A minibinder against a polymer-forming protein from Celeribacter

The target is a Celeribacter polymer-forming protein, or possibly one domain of it: MINLRRVMDEDRVFSESGSYDGLIARDAVVQEGVELRLQGVVGGNLVVKRGALVYLDATVGGAIRNEGGRILPVRVLEAPFLESA

The starting binder has 82 residues: SEEELEKEVLSLFESFPKMSPERLLKALEGMNRFIKRNPKISSSIRRKILSVIREHLPYVKNGEGRYKAFEKEFEELEKALQ

Predicted structure:
């Protein structure tokens, strides 16, 4: 019996800031205060907790659920001047 | 790591039958972008993904099955993996 060795085959939880470029079969959860640059695929929902910041460049198959964080397209880092017009 | 990537790939493919058409389209488009962005993926992983794509492609090209609407996406993935 090896059900626990299947490594987070349920949901993917991001509890440390950083970058991820890969494939996630189910939901992705970005925990409070985490700053994440997310690329690749999320097969399920993307859940962004309070105080989290996600630079989103991944394809999300399900819903994007923002629970008090911020979700920015990664291109915002390339063109900060556009907000000053 | 390669082992983690392989596990996620297999899990994603196992989820395909459960996905709505909209979710599946996004997953296929996302996989294509991922493969193009990561050309250094090992041959083993590329062949495993390709094998799964090719398992379905004949039915898709025949206009059959749940994946029939995604012929373009499957063909693009096949090209990207060769």
């Amino acid at each position: 019996m090896i059900n626990l060795r299947r490594v987070m085959d349920e949901d993917r939880v991001f509890s440390e800031s950083g970058s991820y470029d890969g494939l996630i079969a189910r939901d992705a959860v970005v925990q409070e205060g985490v700053e994440l640059r997310l690329q690749g695929v999320v097969g399920g929902n993307l859940v962004v907790k309070r105080g989290a910041l996600v630079y989103l460049d991944a394809t999300v198959g399900g819903a994007i659920r923002n629970e008090g964080g911020r979700i920015l397209p990664v291109r915002v880092l390339e063109a900060p001047f556009l907000e000053s017009a | 790591s390669e082992e983690e990537l392989e596990k996620e790939v297999l899990s994603l493919f196992e989820s395909f039958p459960k996905m709505s058409p909209e979710r599946l389209l996004k997953a296929l488009e996302g996989m294509n972008r991922f493969i193009k962005r990561n050309p250094k993926i090992s041959s083993s992983i590329r062949r495993k993904i390709l094998s799964v794509i090719r398992e379905h492609l004949p039915y898709v090209k025949n206009g059959e099955g749940r994946y029939k609407a995604f012929e373009k996406e499957f063909e693009e993935l096949e090209k990207a993996l060769q």

The site is a patch of strands and loops, rich in glycine and accessible backbone. Binder helix 1 lies against target L23, I24 and A25, while helix 2 runs from target G43 and G61 to the acidic target D21. Below, residues belong to the binder unless marked as the target's. All structures and outcomes come from computation, not from experiment.

1. In this model, A27L+G30R+R33G appears to leave the binder worse at binding the target. All three positions lie on helix 2 and originally graze target T59, with A27 and G30 also near target V41. The mutant cannot be placed reliably. Larger side chains at 27 and 30 may crowd the interface, and glycine at 33 may loosen the helix.

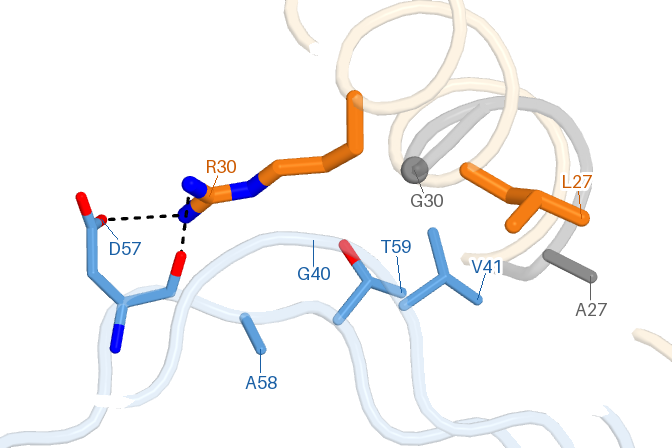
G30R and A27L near target V41 and T59, with old side chains in gray, new ones in orange and target residues in blue. These views use one predicted model apiece and draw its polar contacts as dashes; the discussion ignores those that don't recur across predictions.

2. E8W+L12W+R23H, set against the starting design, is predicted to bind worse. On helix 1, E8 forms a salt bridge with target R12 and L12 rests on target A25. On helix 2, R23 hydrogen-bonds to the backbone of target G43 and G61. No dependable complex emerges, perhaps because bulky rings reproduce these contacts poorly.

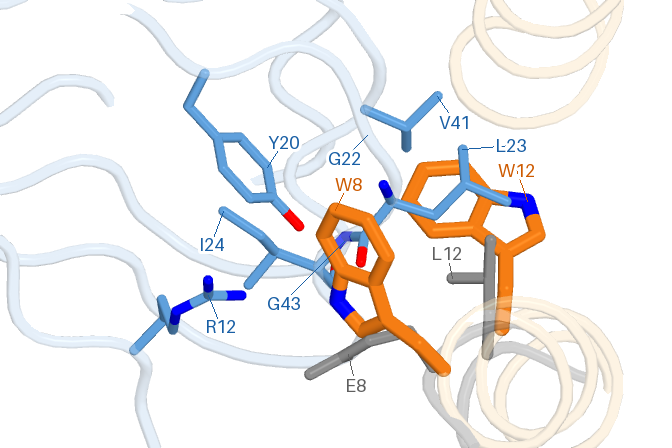
E8W and L12W, laid onto the earlier pose, near target R12, L23 and I24.

3. If you make L12W+K26M, predicted binding goes down. The swaps replace the leucine on target A25 and a helix 2 lysine lying against target T59 and G61, and the binder's position becomes uncertain. Both mutants with W12 fare poorly, which suggests limited room there, though neither tests it alone.

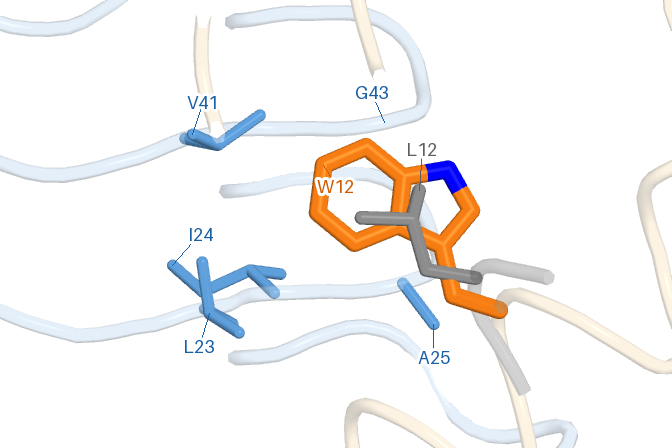
L12W beside target L23, A25 and V41.

4. K7Q+A27V appears, in the model, to make the binder far better at binding. On helix 1, K7 only brushes target V7, whereas Q7 rests against target M8. V27 turns alanine's glancing contact with target V41 into packing, although K26 eases off target T59. A small branched hydrophobe plausibly suits the valine opposite, but either swap could supply the gain. Both are carried forward.

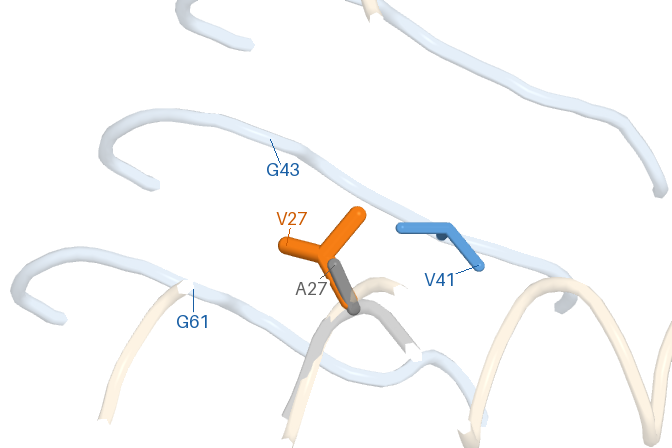
A27V with target V41, G43 and G61.

5. M19R+R23Q, compared with the best design so far, gives weaker computed binding. M19, in the loop before helix 2, goes from skimming target G43 to packing there and bonding to its backbone as arginine. Q23 keeps the contact with target G61 and adds a backbone hydrogen bond. However, V27 loses its packing on target V41, and the new polar contacts may not repay that loss.

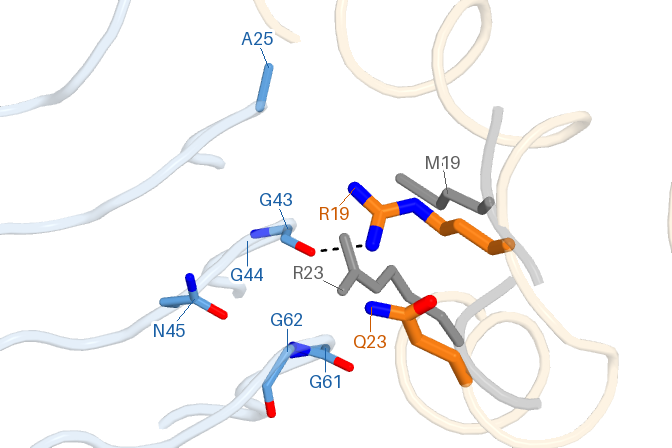
R23Q and M19R near target G43 and G61.

6. Make M19R+R37K, and expected binding falls sharply. R19 again bonds to the backbone of target G43. On helix 2, the salt bridge from R37 to target D21 gives way to one from K37 to target D57. Packing by Q7 and V27 also disappears. Keeping a positive charge thus need not keep its partner, and arginine's forked tip may suit target D21 better.

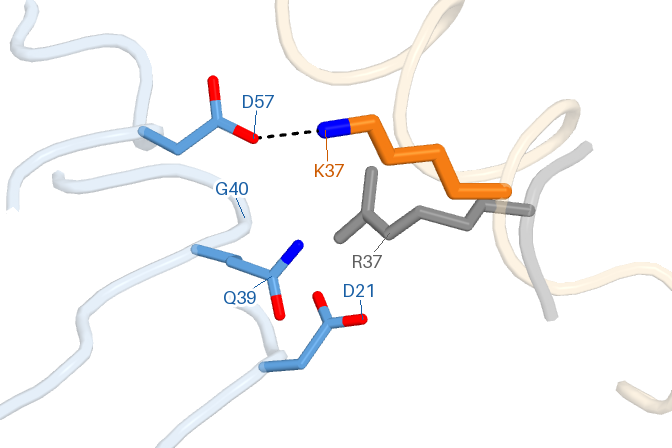
R37K with target D21, Q39 and D57.

7. In this model, V9A+K79R seems to improve binding. Position 9 on helix 1 only grazes target L23 before and after, and position 79 on helix 4 has no lasting target contact. Q7 even loses its packing on target M8, so the contacts do not explain the gain. Both swaps join the best design so far.

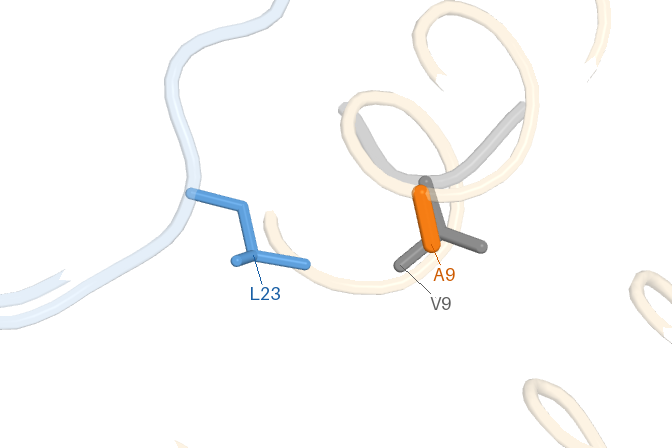
V9A beside target L23.

8. For L5E+R23L against the best design so far, the prediction is worse binding. L5 on helix 1 sits against target L23, whereas E5 finds no stable partner. Leucine at 23 still meets target G61 but lacks arginine's hydrogen bond to that backbone. E8 also comes off target L23, and E4 loses a salt bridge to target R12. Uncovering the hydrophobic target leucine is one likely cost.

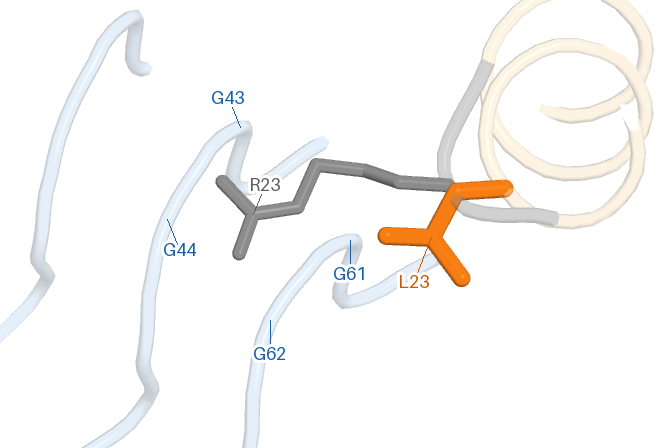
R23L near target G43, G61 and G62.

9. If you make E8Q+N38H+K68E, modelled binding goes up. Q8 stays against target L23 and trades glutamate's contacts with target I24 and A25 for hydrogen bonds to target Y20 and the target L23 backbone. Its amide can both donate and accept, which may suit this strand. In the loop after helix 2, H38 hydrogen-bonds to target D21, which N38 by now only skims. Position 68 on helix 4 stays out of contact. Elsewhere, M19 settles onto target G43, while E4 loses target R12 and M31 loses target L23. All three swaps are kept, their separate contributions unknown.

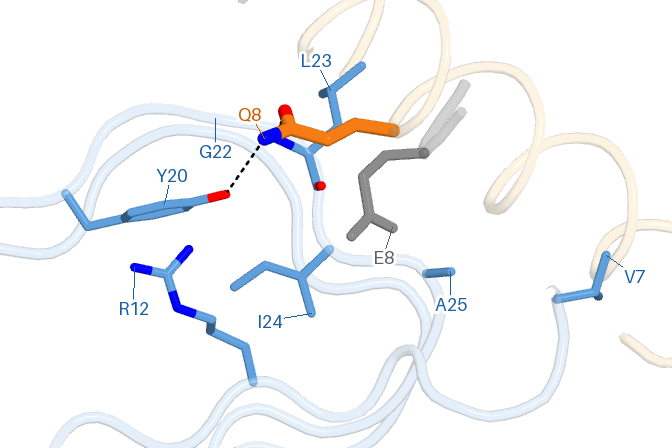
E8Q among target R12, Y20, L23 and A25.

10. On this updated background, M19R+R23Q appears to leave predicted binding far worse. Both positions keep their packing and add backbone hydrogen bonds, R19 to target A25 and G43, and Q23 to target G43 and G61. E4 regains its salt bridge, but Q8 exchanges its bonds to target Y20 and L23 for one to target A25. Extra hydrogen bonds may count for little when they disturb another part of the interface.

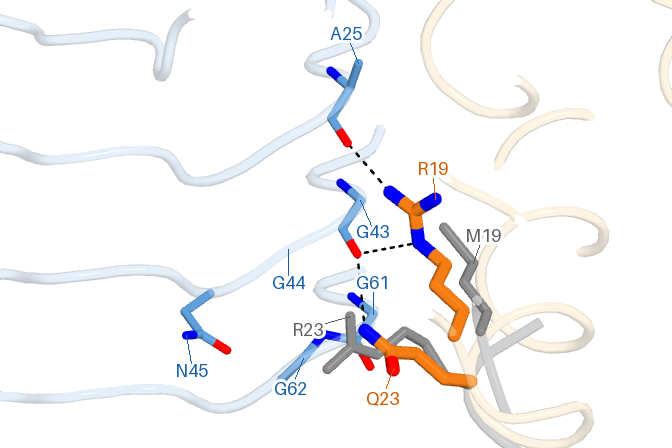
R23Q and M19R with target A25, G43 and G61.

11. Q8Y+L12V+R23L, set against the best design so far, computes as far worse. The swaps remove the amide that bonds to target Y20 and L23, shorten the side chain on target A25, and replace the arginine on target G61. The model finds no trustworthy arrangement, possibly because three supports change at once.

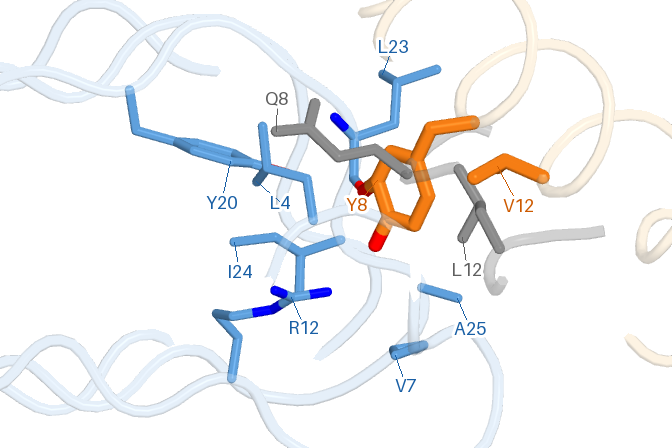
Q8Y and L12V near target Y20, L23 and A25.

12. Make K18E+M19R, and predicted binding drops steeply. Position 18, at the end of helix 1, has no persistent contact in either form, while R19 gives up methionine's packing on target G43. The binder shifts, bringing K26 onto target T59 and breaking both Q8 hydrogen bonds. Methionine may help seat the loop in a way that charged arginine does not.

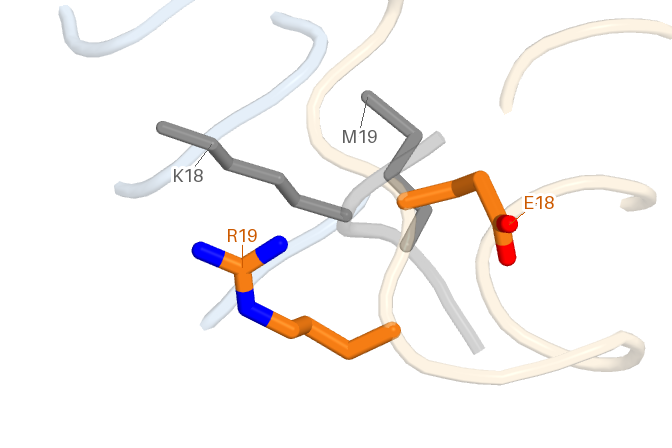
M19R and K18E, with the old binder laid onto the new pose and no target residue near enough to draw.

13. In this model, Q7E+M19R+K61E appears to weaken binding greatly. In the best design so far, Q7 lies against target R5 and M19 against target G43. Neither replacement holds a contact, even though glutamate might be expected to pair with that arginine. Loop position 61 remains off the interface. As the binder moves, F16 reaches target G43 and K26 reaches target T59, but R23 leaves target G61. Every mutant containing M19R has lost ground, which casts suspicion on it without isolating it.

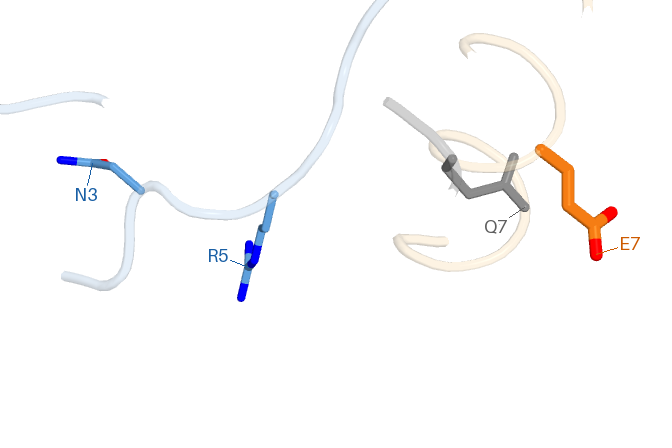
Q7E beside target N3 and R5.

14. For R23G+V27W against the best design so far, the prediction is far worse binding. Glycine removes the side chain resting on target G61 and may destabilize helix 2. V27 now sits lightly against target V41, G43, T59 and G61, where tryptophan probably lacks room. With no reliable complex to inspect, both explanations remain inferences.

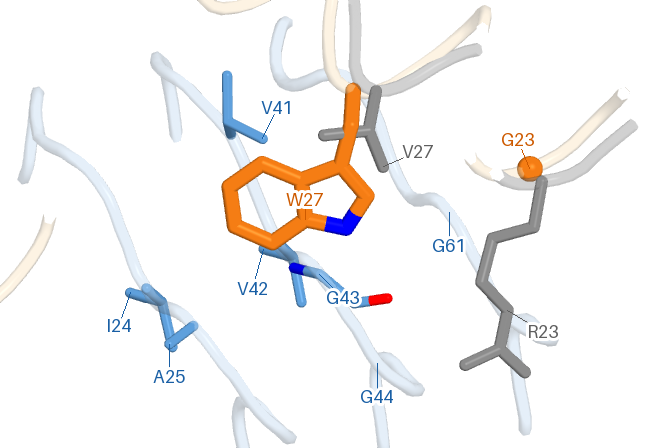
V27W and R23G near target V41, G43 and G61.

15. If you make A9L+F34V, computed binding goes down a long way. L9 gains packing on target L23, which alanine only grazes. On helix 2, F34 covers target D21, G22 and L23, whereas V34 meets target G22, L23 and G40. The H38 bond to target D21 and the M19 packing on target G43 both vanish. A flat ring may cover this glycine-containing strand better than valine can, though bulk at 9 could also contribute.

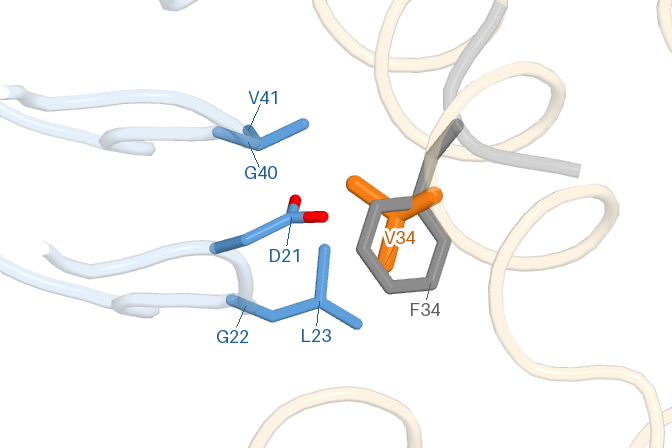
F34V with target D21, G22, L23 and G40.

16. M19L+K26A appears, in the model, to leave the binder worse at binding. L19 merely brushes target G61 instead of resting on target G43. Of lysine's light contacts with target T59, V60 and G61, A26 keeps only the first. The binder shifts, and R23 gains a backbone bond to target G61 and packing on target G62. Q8 again trades its two hydrogen bonds for one to target A25, suggesting that even modest changes here can unseat helix 1.

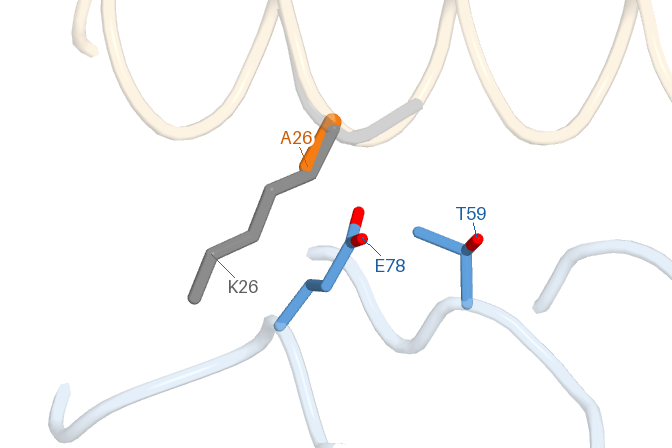
K26A near target T59 and E78, with the old binder laid onto the new pose.

The best design overall is mutant 9, which carries K7Q+E8Q+V9A+A27V+N38H+K68E+K79R. Its interface is modelled with confidence, and it is predicted to bind far better than the start: SEEELEQQALSLFESFPKMSPERLLKVLEGMNRFIKRHPKISSSIRRKILSVIREHLPYVKNGEGRYEAFEKEFEELERALQ

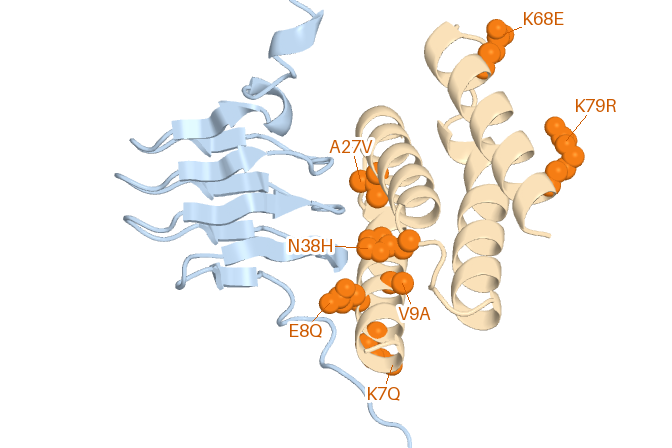
The final complex, with the target in pale blue, the binder in pale orange and side chains that differ from the start as orange spheres.

On helix 1, the predictions favor leucines at 5 and 12 to cover target L23 and A25, and neutral amides at 7 and 8. Q7 meets target R5, and Q8 bonds to target Y20 and the target L23 backbone. Around target D21, they favor an aromatic F34, a salt bridge from R37 and a hydrogen bond from H38. Over target G43 and G61, they favor the long, flexible M19 and R23, while positions 9 and 27 do well with small side chains, alanine and valine respectively.

The predictions disfavor large rings at 8, 12 or 27, acids at 5 or 7, and replacement of M19, R23, F34 or R37. Because every mutant combines swaps, these preferences are inferred from patterns. Judge any new contact by what the rest of the interface gives up for it.